# Substitutions in a minibinder against ZapA

The target is the bacterial cell division protein ZapA.

Target sequence: MQQLVTIELFGQTFTFTSESEAIGAKDVVDFLVREVTKVEKQLKNQSAHISKLVILLLAALNIVNEHMELKKNHSILLENISSRSEDLLQLLDNRVKSNPSKMMQVEIS

Starting binder: DSETLSALLAALIRLFSKDDMDKHEKAVVMILILIVEIFEEEEEEEEEDEEEEEEKERILRALIRAFAEMLGPDHRREFERRMN

Modelled complex:
């Protein structure tokens, strides 16, 4: 099923037809427009004749940089979660070895 | 040229449609699509000399390389093979 994707930027409307239903395309358009608009505001003295391409290129580079930072932070988070899980398992193992009678009492109850 | 831009546009749209990319990757593909559409409109409205066409090609190649750096190794090799 084909879907029409519409992007409004620079006072223009850009469209393309996706070959399949593009789930979340609106979220991507909203994100892209937000990032491009940030670059427009940063440059302040925009000229429409050249700055469209520069704006789009800078926005793409900002998105690439943010993506690389998110991947790095995700890897750090996963490592922290794995380490804390190992610490918890070690703590539980130590309690079982220290209190074998207590463990048997729980089972009889 | 026009045939190259049309082939690139079709490949970018197909890549966007696959739904195996995150939001950031899809947004960069969408920006590539926008740039190709801008270049196609400029070609239709006026005749361009060889220097202008070479500059547009340089811009596209630079952005394609930035996008390839976002991808994992498997997708990067396939994407770069297709663009070269």
């Amino acid at each position: 099923m084909q879907q029409l994707v519409t992007i409004e930027l620079f006072g223009q409307t850009f469209t393309f037809t996706s070959e399949s239903e593009a789930i979340g395309a609106k979220d991507v358009v909203d994100f892209l427009v937000r990032e491009v608009t940030k670059v427009e505001k940063q440059l302040k003295n925009q000229s429409a004749h050249i700055s469209k391409l520069v704006i789009l290129l800078l926005a793409a580079l900002n998105i690439v940089n943010e993506h690389m930072e998110l991947k790095k932070n995700h890897s750090i988070l996963l490592e922290n979660i794995s380490s804390r899980s190992e610490d918890l398992l070690q703590l539980l193992d130590n309690r079982v070895k220290s209190n074998p009678s207590k463990m048997m009492q729980v089972e009889i109850s | 040229d026009s045939e190259t831009l049309s082939a690139l546009l079709a490949a970018l749209i197909r890549l966007f449609s696959k739904d195996d990319m995150d939001k950031h990757e899809k947004a960069v593909v969408m920006i590539l699509i926008l740039i190709v559409e801008i270049f196609e409109e400029e070609e239709e409205e006026e005749e361009e000399d060889e220097e202008e066409e070479e500059e547009k090609e340089r811009i596209l190649r630079a952005l394609i390389r930035a996008f390839a750096e976002m991808l994992g190794p498997d997708h990067r090799r396939e994407f770069e093979r297709r663009m070269n």

All structures and binding effects described here are computed, not measured.

## H24M + V28A

The starting binder is the first template. Its H24 packs against target F31, I63, E66 and H67 and hydrogen-bonds to E66, while its V28 contacts target I63. The variant is predicted to bind ZapA worse than the template. M24 reaches target L70 but loses I63 and the hydrogen bond, and A28 only grazes I63. Either substitution could be responsible.

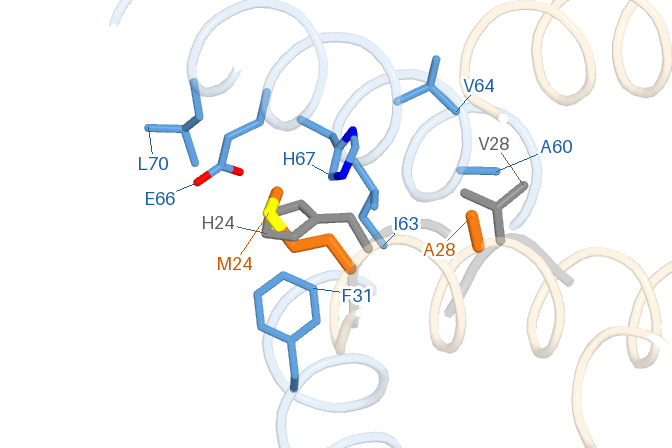
H24M + V28A near target F31, I63, E66 and H67, with old side chains gray, new ones orange and target residues blue. Each close-up shows one of several predicted models, with close polar atoms joined by dashes; a bond that most other predictions lack is treated as absent in the text.

## H24I + A66V

Binder H24 again changes, together with A66, which has no steady target contact. The expectation is that the pair weakens binding. V66 finds target I81 and R84, but I24 retains only F31 and H67. Both nonpolar replacements of H24 lose its hydrogen bond to target E66, which may contribute.

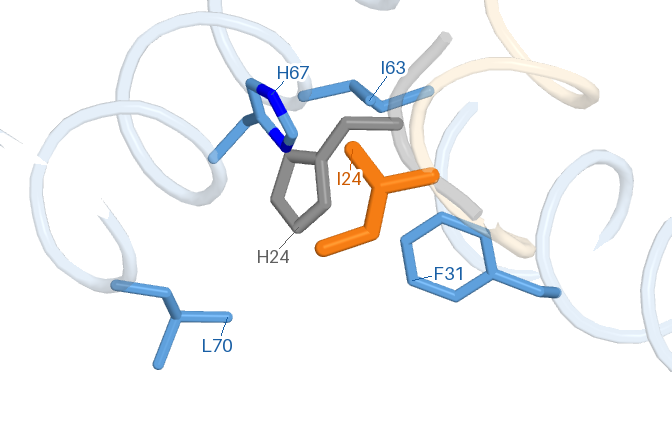
H24I near target F31, I63 and H67, with the template laid onto the new pose.

## K23L + M30L

Binder K23 rests on target F31, near the like-charged R34, and binder M30 contacts target I7, F16, V28, V29 and L32. Computed binding is about the same as the template's, so neither substitution is kept. L23 removes the like-charge pairing and picks up target V28, which L30 gives up. Binder H24 loses its hydrogen bond, so that bond appears dispensable here.

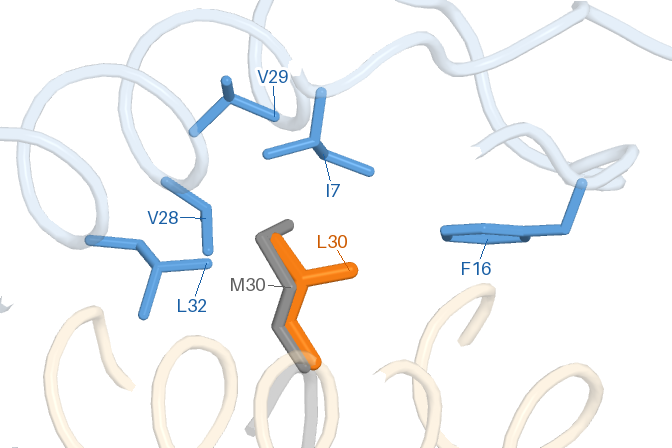
M30L among target I7, F16, V28, V29 and L32, with the template laid onto the new pose.

## I13V + V28A

Binder I13 lies against target F16, and binder V28 against target I63. The variant is modelled as a worse binder than the template. Both shorter side chains only brush their partners, suggesting that at least one needs its original bulk.

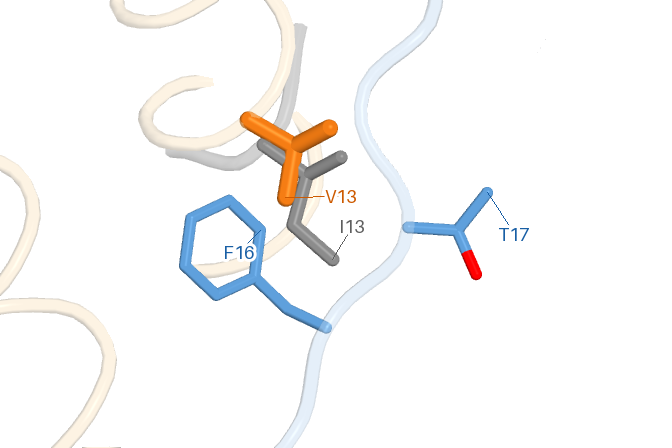
I13V beside target F16 and T17, with the template laid onto the new pose.

## S17D + K23L

Binder S17 hydrogen-bonds to target S18, E19 and S20, and binder K23 sits by target F31 and R34. These substitutions are expected to leave binding about unchanged, and the template stays. D17 preserves hydrogen bonding to the same residues, which probably explains its tolerance. Again, removing the charge of K23 brings no evident benefit.

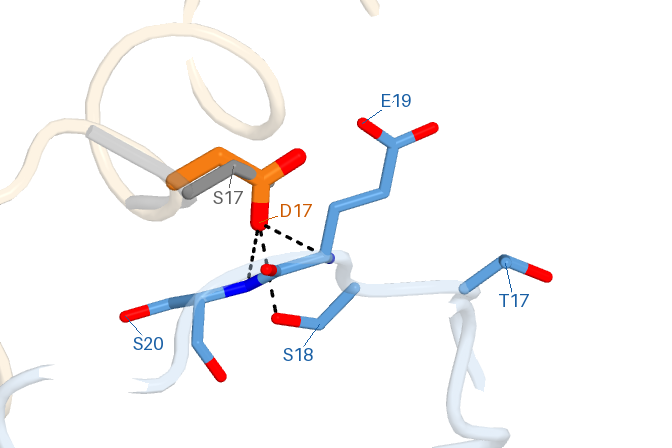
S17D beside target T17, S18, E19 and S20.

## D22L + A66G

Binder D22, in a loop, hydrogen-bonds to target H67, while binder A66 makes no lasting contact. The variant is predicted to bind far more weakly than the template, and its placement on the target is uncertain. Leucine cannot make the side-chain hydrogen bond and glycine tends to destabilize helices, but no reliable contacts are available to test either explanation.

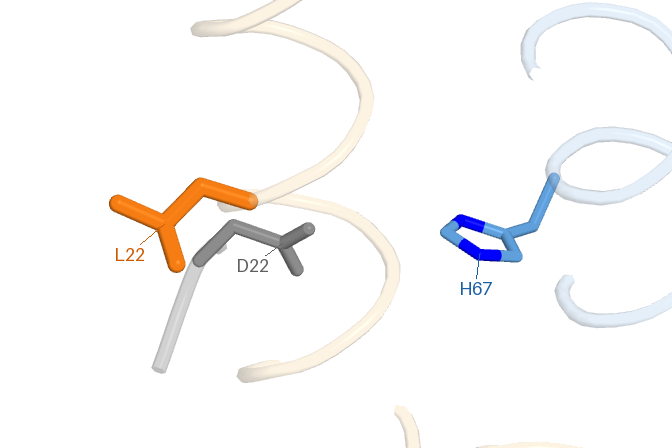
D22L with target H67.

## M30L + I31A

Both positions lie in the binder's second helix. M30 occupies the hydrophobic patch around target I7 and F16, and I31 contacts target L32, L56, A59 and A60. The variant is computed to bind ZapA better and becomes the template.

L30 keeps the methionine's partners, while A31 retains only target L32. Binder F16 gains target A25 and V28, and binder V28 gains target V64. A smaller residue at 31 may let the helix settle better, although neither substitution is tested alone.

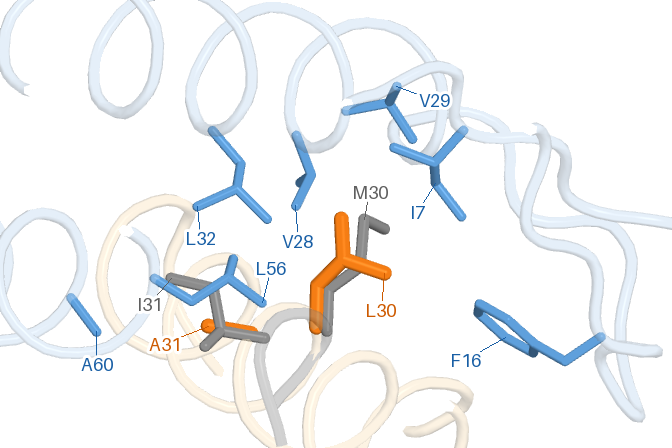
M30L + I31A among target I7, F16, L32, L56 and A60.

## I35M + E41R

Further along that helix, binder I35 contacts target L53 and L56, and binder E41 hydrogen-bonds to target Q12. The pair is expected to strengthen binding, and both substitutions join the template. The longer, flexible M35 also reaches target L57. R41 hydrogen-bonds to the backbone of target T13 and lies against F14. Either the added hydrophobic reach or this new hold on the strand could supply the gain.

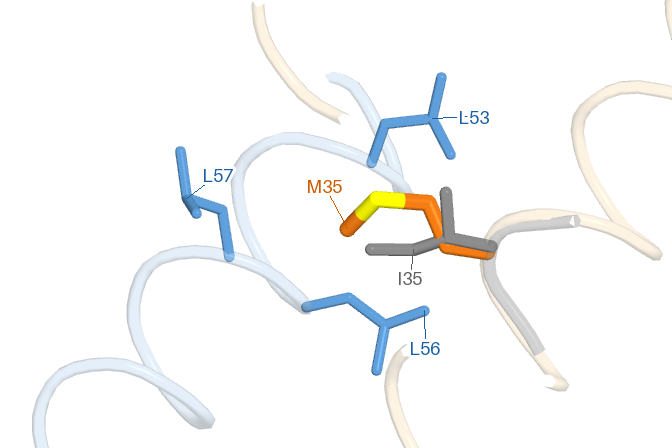
I35M beside target L53, L56 and L57.

## I38E + M83T

Binder I38 packs against target F10, F14 and L53, whereas binder M83 has no regular partner. The variant is a weaker predicted binder than the template. E38 forms a hydrogen bond to target Q12 and a salt bridge to K52 but leaves the phenylalanines. That exchange may be unfavorable, though T83, still out of contact, could act indirectly.

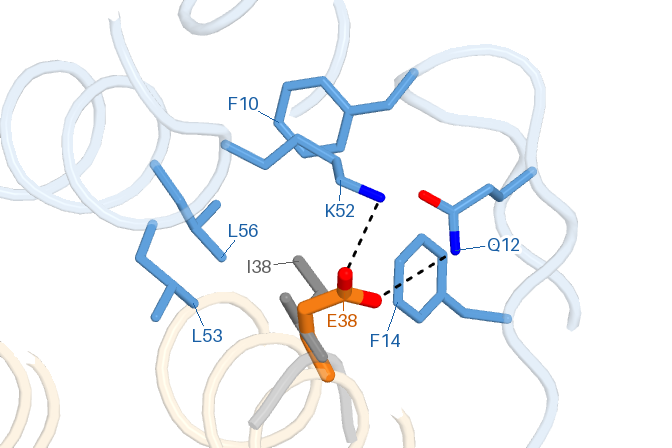
I38E among target F10, Q12, F14, K52 and L53.

## V28A + L34E

Binder V28 now contacts target I63 and V64, and binder L34 covers target I7 and F14. Modelled binding is far worse than the template's, and the binder adopts a different pose. A28 only skims target V64, and E34 has no stable contact. A charge probably suits this hydrophobic strand surface poorly, with V28A perhaps adding to the loss.

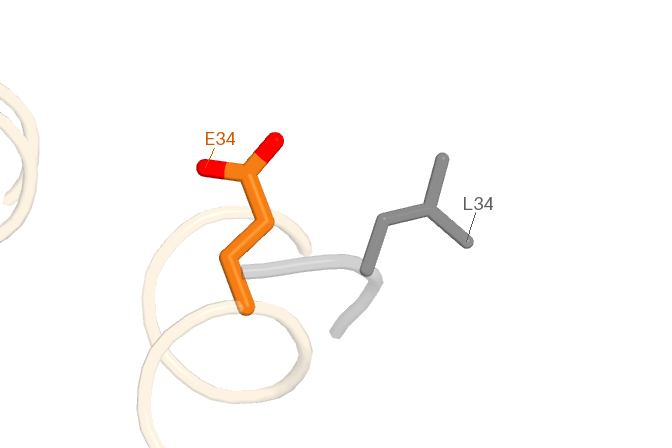
L34E, with the template laid onto the new pose and no target residue close enough to draw.

## F16Y + A31F

Binder F16 contacts target F16, A25 and V28, while binder A31 touches target L32 and L56. The pair is expected to weaken binding greatly, and no reliable pose emerges. A ring at 31 may crowd the interface, or the tyrosine hydroxyl may suit its nonpolar surroundings poorly. Both explanations are tentative.

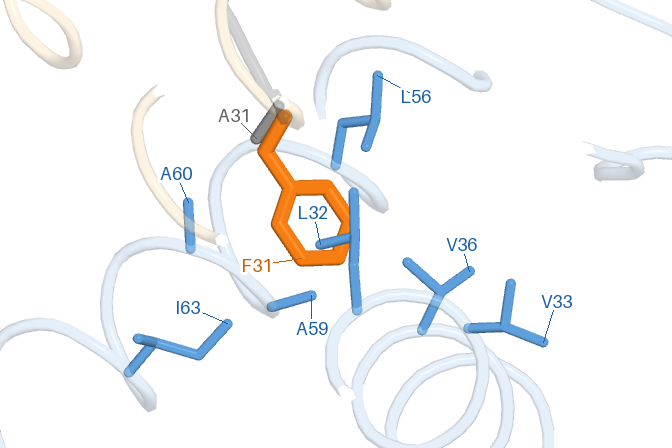
A31F near target L32, L56, A59 and A60, with the variant laid onto the template's pose.

## F16K + A66R

Binder F16 leaves the same nonpolar contacts open to change, alongside A66, which grazes target L61 and V64. The variant is computed to be a much weaker binder than the template. K16 lies against target S18 and I23 instead, and binder I13 loses target F16. R66 hydrogen-bonds to target N65 and touches M68. Loss of the aromatic packing is a plausible cause.

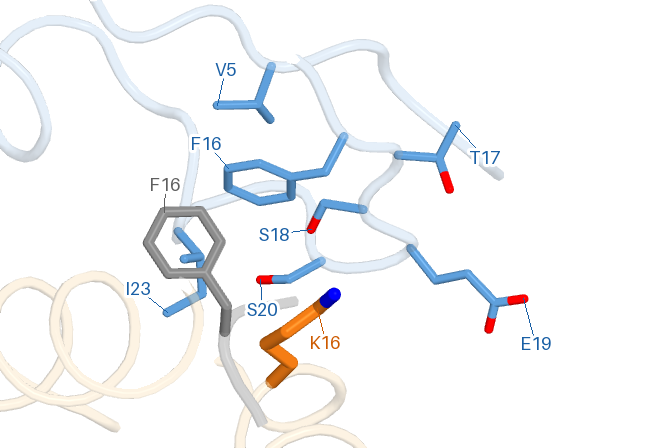
F16K near target F16, S18 and I23.

## R41E + I59W

Binder R41 holds target T13 and F14, and binder I59, in the third helix, contacts target L53 and L57. The variant is predicted to bind ZapA less well than the template. E41 returns to target Q12, and W59 finds no steady partner. This fits a useful role for arginine, but the bulky tryptophan may share responsibility.

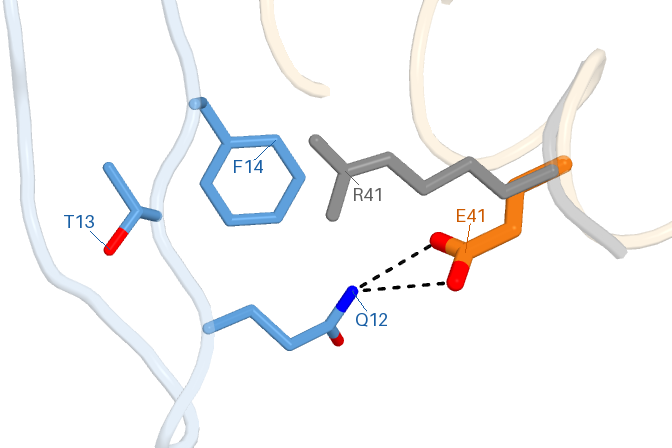
R41E beside target Q12, T13 and F14.

## V28F + I33K

Binder V28 meets target I63 and V64, and binder I33 meets target F16. The expectation is that these substitutions weaken binding sharply. The pose shifts, with F28 against target A60 and V64. K33 still touches target F16, but binder I13 and F16 lose it. Extra bulk at 28 or charge at 33 may displace the binder.

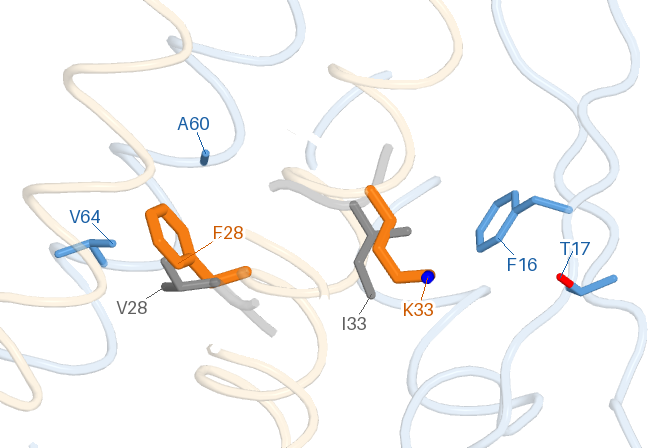
V28F + I33K near target F16, A60 and V64, with the template laid onto the new pose.

## M35A + I38Y

Binder M35 spans target L53, L56 and L57, and binder I38 contacts target F10, F14 and L53. The variant is modelled as a far weaker binder than the template. A35 scarcely reaches the leucines, while Y38 trades target F10 for K52. Uncovering the leucines is probably costly, though the tyrosine may also fit poorly.

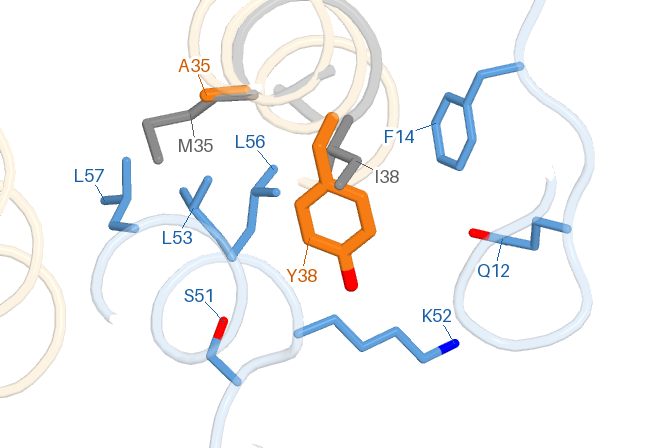
M35A + I38Y near target F14, K52, L53, L56 and L57.

## I38E + I59E

Binder I38 and I59 share target L53, with I38 also touching F10 and F14, and I59 touching L57. Predicted binding to ZapA is about equal to the template's, and neither substitution is kept. E38 hydrogen-bonds to target Q12 and packs against K52 and L53. E59 makes no lasting contact, while binder F67 picks up target L57 and A60. Glutamate at 38 can thus be tolerated, and the contacts do not clearly explain the difference from I38E + M83T.

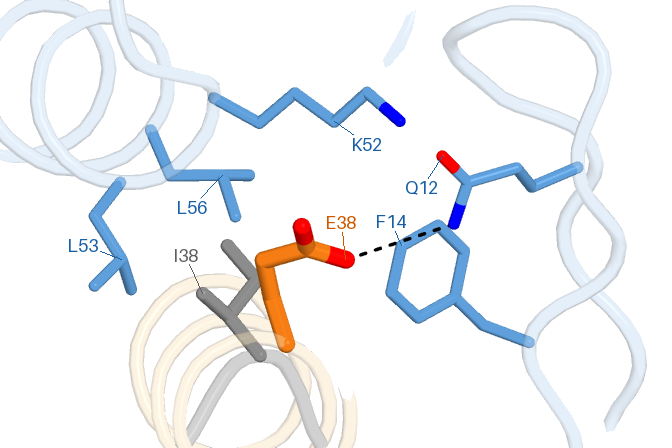
I38E near target Q12, F14, K52 and L53, with the template laid onto the new pose.

## S17T + K26E

Binder S17 hydrogen-bonds to target S18 and S20, and binder K26 rests on target V28. The pair is expected to weaken binding greatly. E26 keeps its partner, but T17 loses the hydrogen bonds and merely brushes target L78. Binder I13 and F16 also leave target F16. Threonine's branching may disturb the fit where aspartate does not, although the charge reversal could contribute.

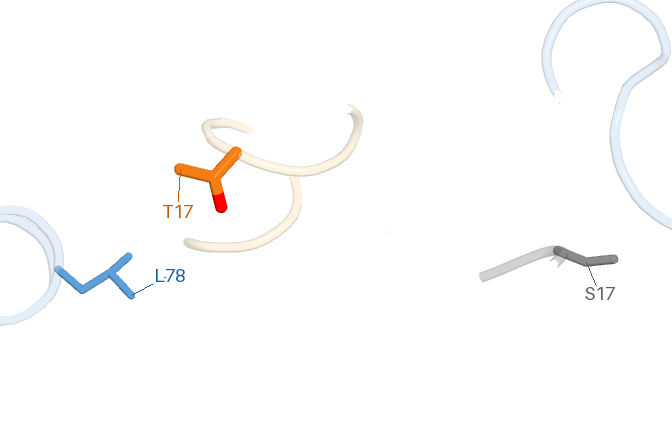
S17T near target L78, with the template laid onto the new pose.

## The final design

The best design carries M30L + I31A + I35M + E41R. It is predicted to bind better than the starting binder, with a confidently modelled interface.

Final sequence: DSETLSALLAALIRLFSKDDMDKHEKAVVLALILMVEIFEREEEEEEEDEEEEEEKERILRALIRAFAEMLGPDHRREFERRMN

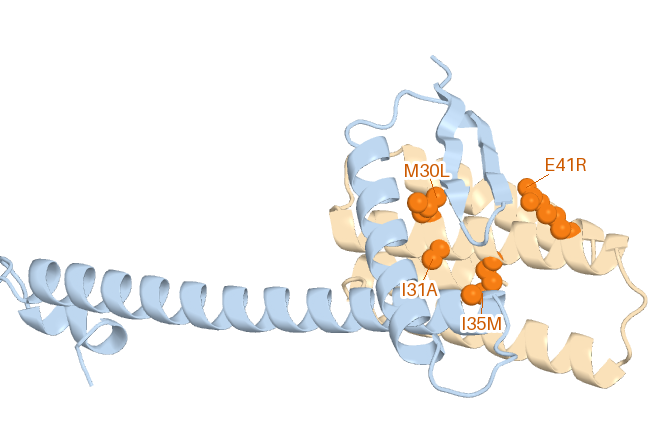
The final complex, with the target pale blue, the binder pale orange and the substituted side chains as orange spheres.

## What ZapA wants from a binder

The predictions favor a largely hydrophobic face on the binder's second helix. Binder L30 and L34 cover the strand surface formed by target I7, F14 and F16, and binder M35 spans target L53, L56 and L57. They favor a small residue at binder position 31 and a medium-sized one, valine, at 28. Binder I13, F16 and I33 supply nonpolar packing around target F16.

Around this core, the favored design has hydrogen-bonding residues: binder S17 (aspartate is tolerated) at the target's S18–S20 segment, D22 and H24 at target H67 and E66, and R41 at the backbone of target T13. Binder positions 23, 38 and 59 allow some variation.

The predictions argue against charges at binder positions 16, 33 and 34, aromatic rings at 28 and 31, alanine at 28 and 35, and threonine at 17. Because every variant pairs substitutions, each of these position-specific preferences remains an inference.